Engineer: The target is a cyclic nucleotide-binding domain-containing protein from Nocardioidaceae.

Target sequence: MSDTDHDLAALPGIGTLPAQTLRRVSELGRSLRIPADWTPIHQSEPADKAYLVLSGHLDVVRDGERVARLGPGSLAGEMGLVDHRLRNARLTTTDPVRVLAWTKEDFARLRRDLPDFDEHVRHVAQDRHHDNAS

Starting nanobody, numbered sequentially along the chain: DVQLQESGGGSVQAGGSLTLSCTASGLVSEINEMGWYRQAPGKERELIATIIDGLFKMYKDSVQGRFIITRDNTGDNTKSTVTLQMNRLKPEDTAVYYCNTRIEKRGLSTWGQGTRVTVSS

Structure prediction before any mutation:
Amino acid sequence: MSDTDHDLAALPGIGTLPAQTLRRVSELGRSLRIPADWTPIHQSEPADKAYLVLSGHLDVVRDGERVARLGPGSLAGEMGLVDHRLRNARLTTTDPVRVLAWTKEDFARLRRDLPDFDEHVRHVAQDRHHDNAS
Amino acid sequence: DVQLQESGGGSVQAGGSLTLSCTASGLVSEINEMGWYRQAPGKERELIATIIDGLFKMYKDSVQGRFIITRDNTGDNTKSTVTLQMNRLKPEDTAVYYCNTRIEKRGLSTWGQGTRVTVSS
Repeated sequence: MSDTDHDLAALPGIGTLPAQTLRRVSELGRSLRIPADWTPIHQSEPADKAYLVLSGHLDVVRDGERVARLGPGSLAGEMGLVDHRLRNARLTTTDPVRVLAWTKEDFARLRRDLPDFDEHVRHVAQDRHHDNAS
Repeated sequence: DVQLQESGGGSVQAGGSLTLSCTASGLVSEINEMGWYRQAPGKERELIATIIDGLFKMYKDSVQGRFIITRDNTGDNTKSTVTLQMNRLKPEDTAVYYCNTRIEKRGLSTWGQGTRVTVSS
């Protein structure tokens, strides 16, 4: 059992999913430490990975302006979370961030295989689209 | 244990290119991360590029778009080589560069001896 399993259960939103779902999510993912002042997603690049923030924050910057800040439990990347505010934006770190990362293929497999995870992802996308002016 | 052999450093004028190479032997199939750190005089050693599971490449912002990390194994999988292609070098890239390998499940981190890169303005 990895530290990632314990971290997922503590996250807002996703942490309410069944333990067996969180185990599968963690098993296909790779825990990464992103140092401060890095840019995991560059503006205008197609994302080929999905990320879940475990600790720290990813700043969303478009045209030099921070337009959002993604904290623990937030999803980002090529996972079908269509948030037009994240398009043409870079995601950067000001402080160290831990994330769980998946390839596009593995993320799609998780959504296909785990209906409660898929529903959570869709709910996040819906909220972000509807309410992402906040 | 993992043994590392680094090569490729030297001196170059600003705007030039260099390629660093680091070859790992021993436990190659268990190495989940290979990467490059650098240490300028009076500074702490900092991660600048890494490749995890052969899939996730990440770069420090100051080198993104200029440096390219790749990892290749020999056909018999007894050795793995991580390469850092450094393009459009700047004087601030002057440092000692260290190869690092990690085997997460063993808690094992192995460092190369360090390779000096000097970039003249």

Analyst: All structures and binding effects here are computed predictions, not experimental measurements.

Engineer: Is the M58S design predicted to bind the target more strongly than the starting nanobody?

Analyst: No, it is predicted to bind more weakly. The binder's M58, in CDR2, rests against target L32, I34 and W38. With serine, the complex cannot be modelled reliably, probably because a short, polar side chain leaves that hydrophobic patch uncovered. The starting nanobody remains the parent sequence, the one each new design builds on and is compared with.

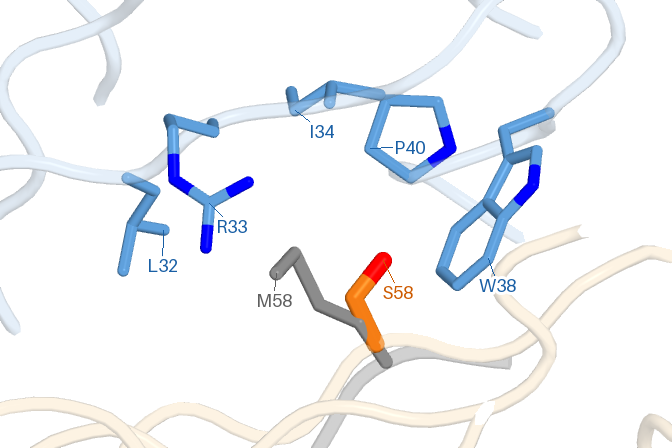
M58S near target L32, I34 and W38, with the old side chain gray, the new one orange and target residues blue. In every panel, a dashed line is a polar contact in that particular model; some don't hold up in repeat predictions, and the text doesn't count them.

Engineer: Is my colleague right that D53K, L55I and F56R together weaken binding?

Analyst: Yes, according to the prediction. In the parent's CDR2, D53 forms a salt bridge with target R30, L55 grazes target K49 and T103, and F56 lies against target K49, A101 and W102. The design has no dependable binding mode. New positive charges beside an arginine and a lysine may be repelled, though no replacement can be blamed individually.

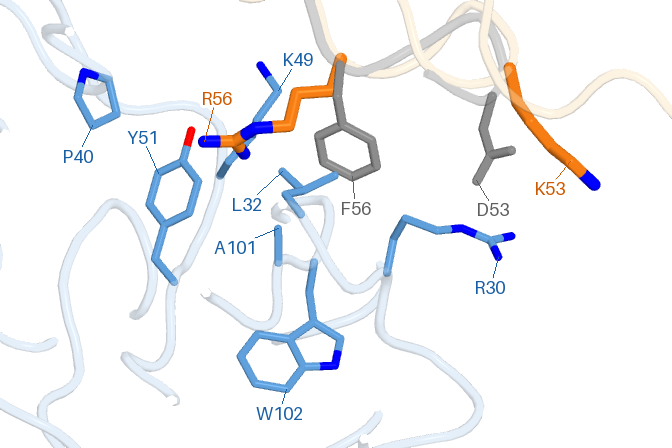
F56R and D53K laid onto the parent's pose, near target R30, K49 and W102.

Engineer: What consequence does F56E alone have for binding?

Analyst: Predicted binding becomes weaker. Glutamate could in principle pair with target K49, but no convincing complex emerges. The ring's broad contact with target K49, A101 and W102 seems to matter more than a complementary charge.

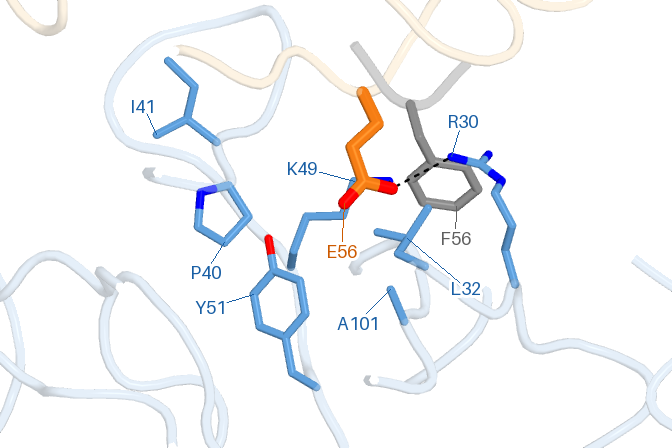
F56E near target R30, L32, K49 and A101.

Engineer: Is F56D better, worse or the same as the parent sequence?

Analyst: Worse, as modelled, and the binder's placement is again uncertain. Aspartate is shorter than glutamate and likewise offers little nonpolar surface to stand in for the ring. F56 stays.

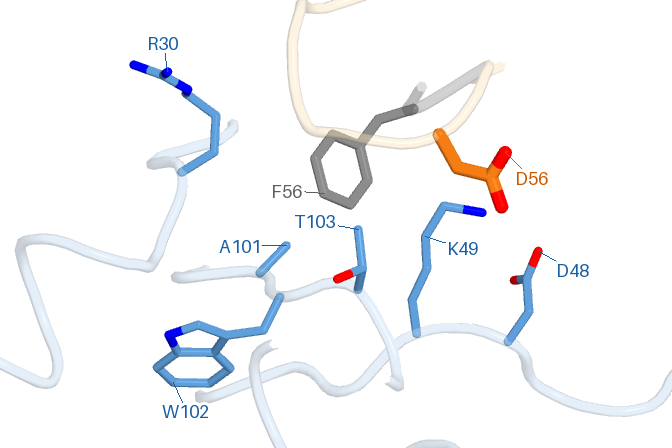
F56D laid onto the parent's pose, near target K49, A101 and W102.

Engineer: With L55E and F56Y, in which direction does binding move, if at all?

Analyst: Upward: predicted binding improves. Where leucine hardly reached, the binder's E55 settles against target K49 and T103 and makes a salt bridge with K49. Y56 keeps the phenylalanine's contacts, adds target R30 and L32, and hydrogen bonds to the backbone of target A101. Tyrosine plausibly suits this site by supplying both a ring and a hydroxyl, although either replacement could account for the gain. Both enter the parent sequence.

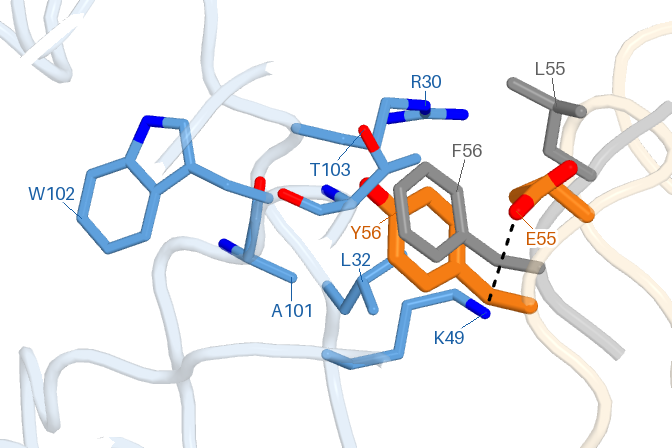
F56Y and L55E among target R30, L32, K49, A101, W102 and T103.

Engineer: Is the design with K57H, Y59L and S109T predicted to bind more strongly?

Analyst: Yes, it appears to. The binder's K57 only brushed target P40, whereas H57 touches target I41 and Q43 and makes a backbone-to-backbone hydrogen bond with I41. L59 retains the tyrosine's backbone bond to target T39 and adds nonpolar contact with I41, while framework Q64 stops resting on target H42. Position 109, in CDR3, has no lasting contact before or after. A closer CDR2 fit may explain the gain, but the effects cannot be separated. All three carry forward.

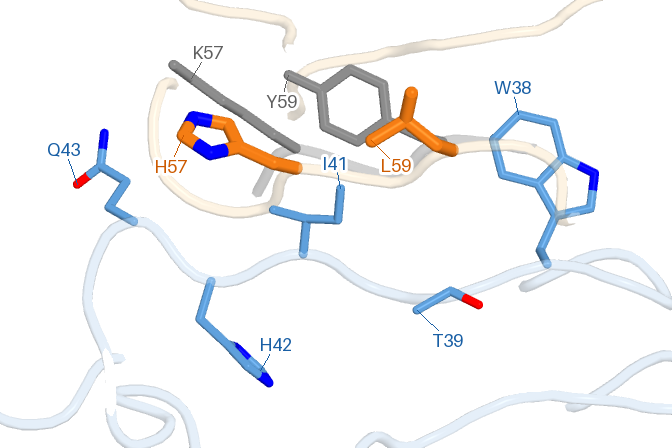
K57H and Y59L beside target T39, I41, H42 and Q43.

Engineer: My colleague and I disagree about D53Q, H57N and M58W together. Does that design bind more poorly than the parent sequence?

Analyst: Yes, far more poorly in the prediction, with no trustworthy pose. Glutamine lacks the charge that pairs with target R30, and asparagine replaces the ring lying on target I41 and Q43. Tryptophan may be too bulky for methionine's place against target I34, W38 and P40. Any of these could contribute.

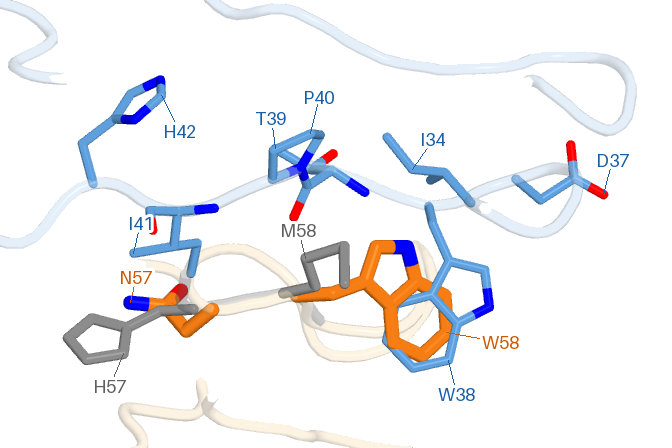
M58W and H57N laid onto the parent's pose, near target I34, W38, P40 and I41.

Engineer: What do I52L and D53P do to binding?

Analyst: It is predicted to become much weaker, and the docking is unresolved. Leucine reshapes the CDR2 side chain touching target L32. Proline removes the salt bridge to target R30 and constrains the backbone, so it looks the more disruptive, but neither replacement is tested alone.

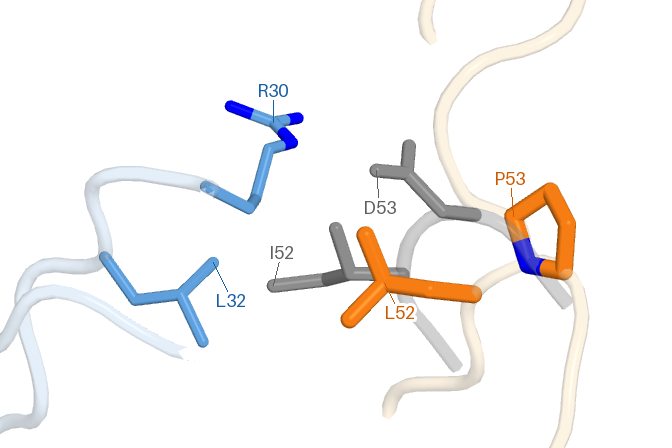
I52L and D53P laid onto the parent's pose, beside target R30 and L32.

Engineer: Is the design with Y56K and L59N better, worse or the same?

Analyst: Far worse, by prediction, with no reliable arrangement of the two chains. Lysine trades the binder's ring for a positive charge near target R30 and K49. Asparagine could still bond to target T39 through its backbone, but is a polar substitute for leucine against target I41. Both changes may hurt.

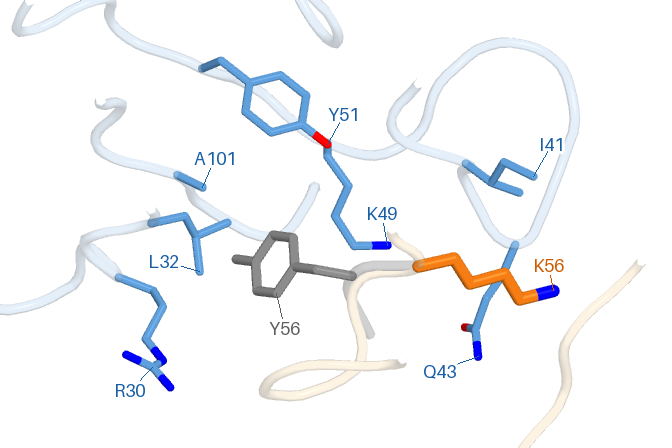
Y56K laid onto the parent's pose, near target R30, L32, K49 and A101.

Engineer: For H57T, what is the direction of any change in binding?

Analyst: Sharply downward in the model, which finds no secure pose. The binder's H57 lies against target I41 and Q43, with its backbone bonded to I41. Threonine branches close to the backbone and might disturb this stretch of CDR2, but the contacts do not establish the cause.

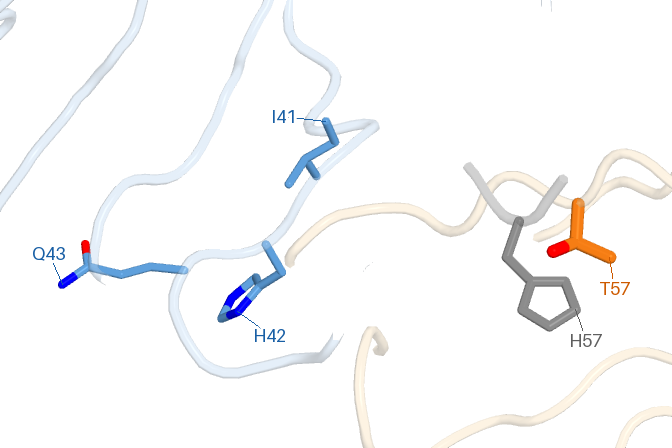
H57T beside target I41, H42 and Q43.

Engineer: Are G54D, Y56S and E104G together predicted to strengthen binding?

Analyst: No, it appears much weaker, and the binder has no well-defined position. Aspartate adds bulk and charge where glycine just skims target Q43. Serine gives up the ring at 56, and glycine removes the salt bridge from the binder's E104, in CDR3, to target R30. Their separate costs are unknown.

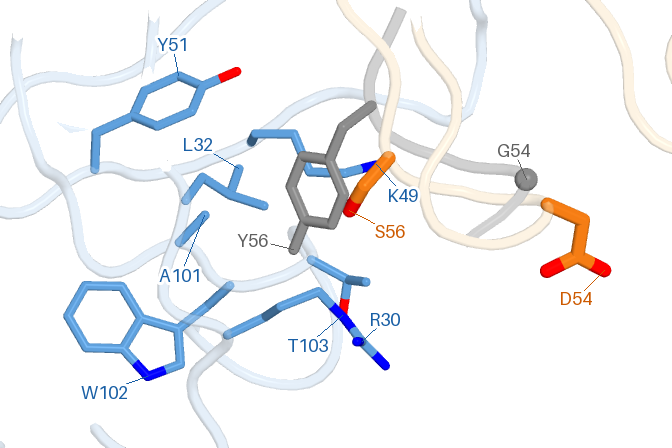
Y56S and G54D near target R30, K49, A101 and T103.

Engineer: Is it true, as my colleague thinks, that Y56V binds more poorly than the parent sequence?

Analyst: Yes, it is predicted to bind far more poorly, without a credible pose. The tyrosine spans target R30, L32, K49, A101 and W102 and hydrogen bonds to the backbone at target T103. Valine has neither that reach nor a hydroxyl, which suggests that being hydrophobic is not enough here.

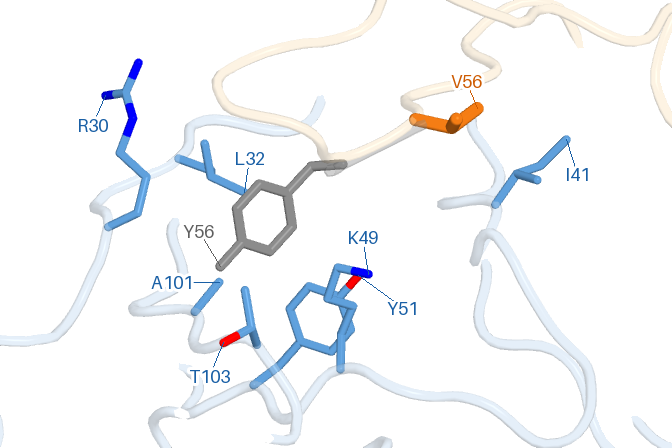
Y56V laid onto the parent's pose, near target R30, L32, K49 and A101.

Engineer: What consequence do D53L and L59Y have?

Analyst: Computed binding becomes much weaker, and the geometry is uncertain. Leucine cannot form a salt bridge with target R30, while tyrosine displaces the leucine touching target I41. Since the starting nanobody accommodates Y59, the lost charge is the likelier cause, though that is an inference.

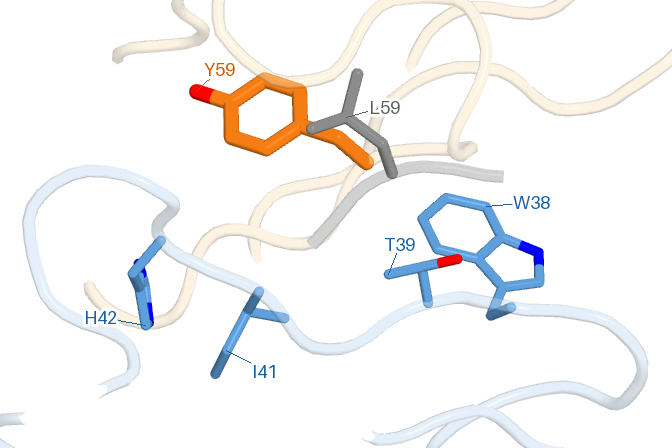
L59Y beside target W38, T39, I41 and H42.

Engineer: Is E55V better, worse or the same as the parent sequence?

Analyst: Better, the prediction says. Valine gives up glutamate's salt bridge with target K49, but keeps the backbone hydrogen bond to that lysine and nestles against it. The charge pair is evidently dispensable, and a compact side chain may fit the lysine's nonpolar stem well. V55 joins the parent sequence.

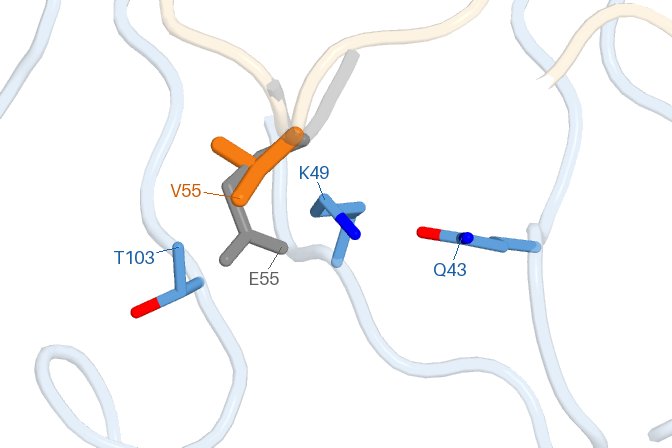
E55V beside target Q43, K49 and T103.

Engineer: Which way, if either, does V55F move binding?

Analyst: Steeply downward, as computed. Phenylalanine keeps the backbone bond to target K49 and spreads onto target R30, A101, W102 and T103, but the binder shifts. Its D53 and Y56 no longer lie against R30, and Y56 swaps its hydrogen bond to target A101 for one to the backbone of P40, also touching target Y51. The new ring seems to compete for the tyrosine's site, so its extra contacts bring no net benefit.

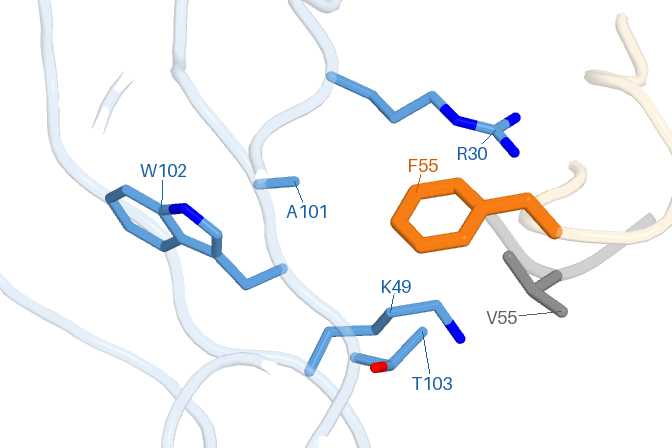
V55F among target R30, K49, A101, W102 and T103.

Engineer: Is H57G predicted to bind more strongly?

Analyst: Yes, it appears to. Histidine's packing and hydrogen bonds with target I41 and Q43 disappear, glycine only lightly meets target T39 and P40, and the binder's M58 loses contact with P40. These losses do not explain the gain. Glycine may allow a backbone shape that histidine accommodates less easily and threonine poorly. G57 carries forward.

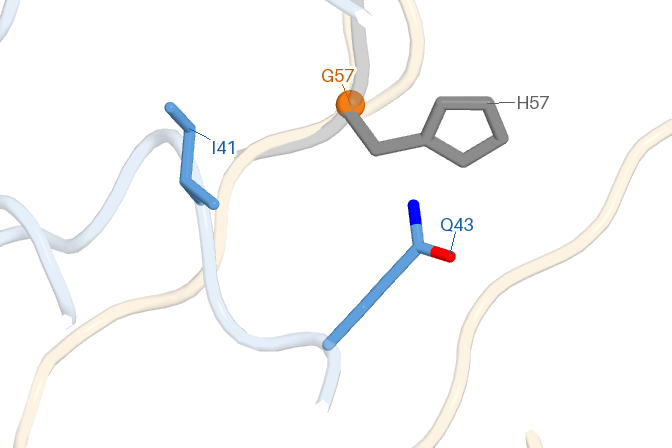
H57G beside target I41 and Q43.

Engineer: My colleague wonders whether D53L, Y56L and L59Y together bind more poorly than the parent sequence. Do they?

Analyst: Yes, predicted binding is far weaker, and the pose moves. The binder's L53 touches target R30, A101, W102 and T103, but without a salt bridge. L56 retains only target K49, and Y59 loses the backbone bond to target T39. Elsewhere, the binder's V55 loses its hydrogen bond to K49, its D61 loses a salt bridge to target R90, and its R102 approaches the like-charged target R33. The replacements seem jointly to unseat the interface.

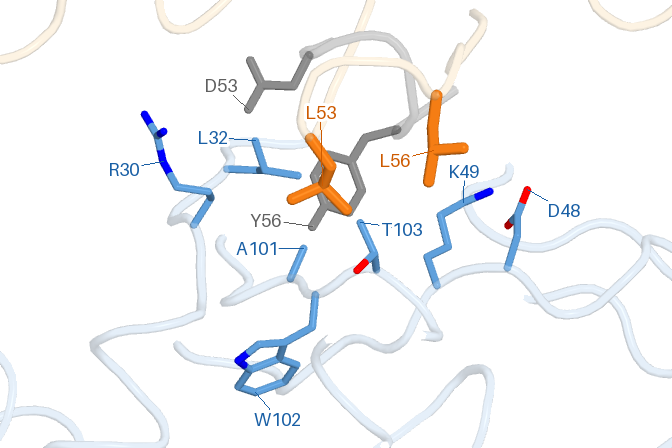
Y56L and D53L near target R30, K49, A101, W102 and T103.

Engineer: Which design is best overall?

Analyst: The H57G design, which has a confidently modelled interface and is predicted to bind far better than the start. Relative to the starting nanobody, it carries L55V, F56Y, K57G, Y59L and S109T.

Its sequence: DVQLQESGGGSVQAGGSLTLSCTASGLVSEINEMGWYRQAPGKERELIATIIDGVYGMLKDSVQGRFIITRDNTGDNTKSTVTLQMNRLKPEDTAVYYCNTRIEKRGLTTWGQGTRVTVSS

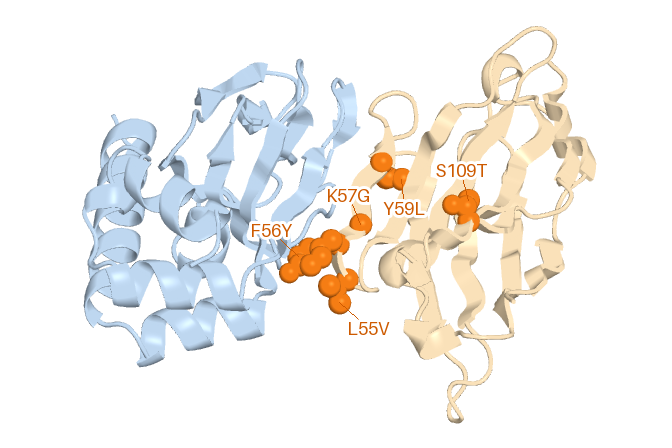
The whole final complex, with the target pale blue, the binder pale orange and side chains that differ from the start as orange spheres.

Engineer: What does this target want from a binder?

Analyst: The predictions favor an interface led by CDR2. Position 56 suits an aromatic ring, with tyrosine covering target R30, L32, K49, A101 and W102 and bonding to the backbone of A101 and T103. Acidic D53 and E104 pair with target R30, though neither is replaced alone. Hydrophobic I52 meets target L32, and M58 meets I34 and W38. Compact valine is favored at 55 and glycine at 57, while L59 bonds to target T39 through its backbone.

The framework contributes too, although no replacement tests it. L47, K60 and D61 surround target W38, D61 hydrogen bonds to target T39 and T92 and pairs with R90, and Q64 rests on T39 and R90.

The predictions argue against nonaromatic residues at 56, phenylalanine at 55, threonine at 57 and serine at 58. Less directly, they also discourage removing the acids that face target R30 or adding positive charge near target R30 and K49.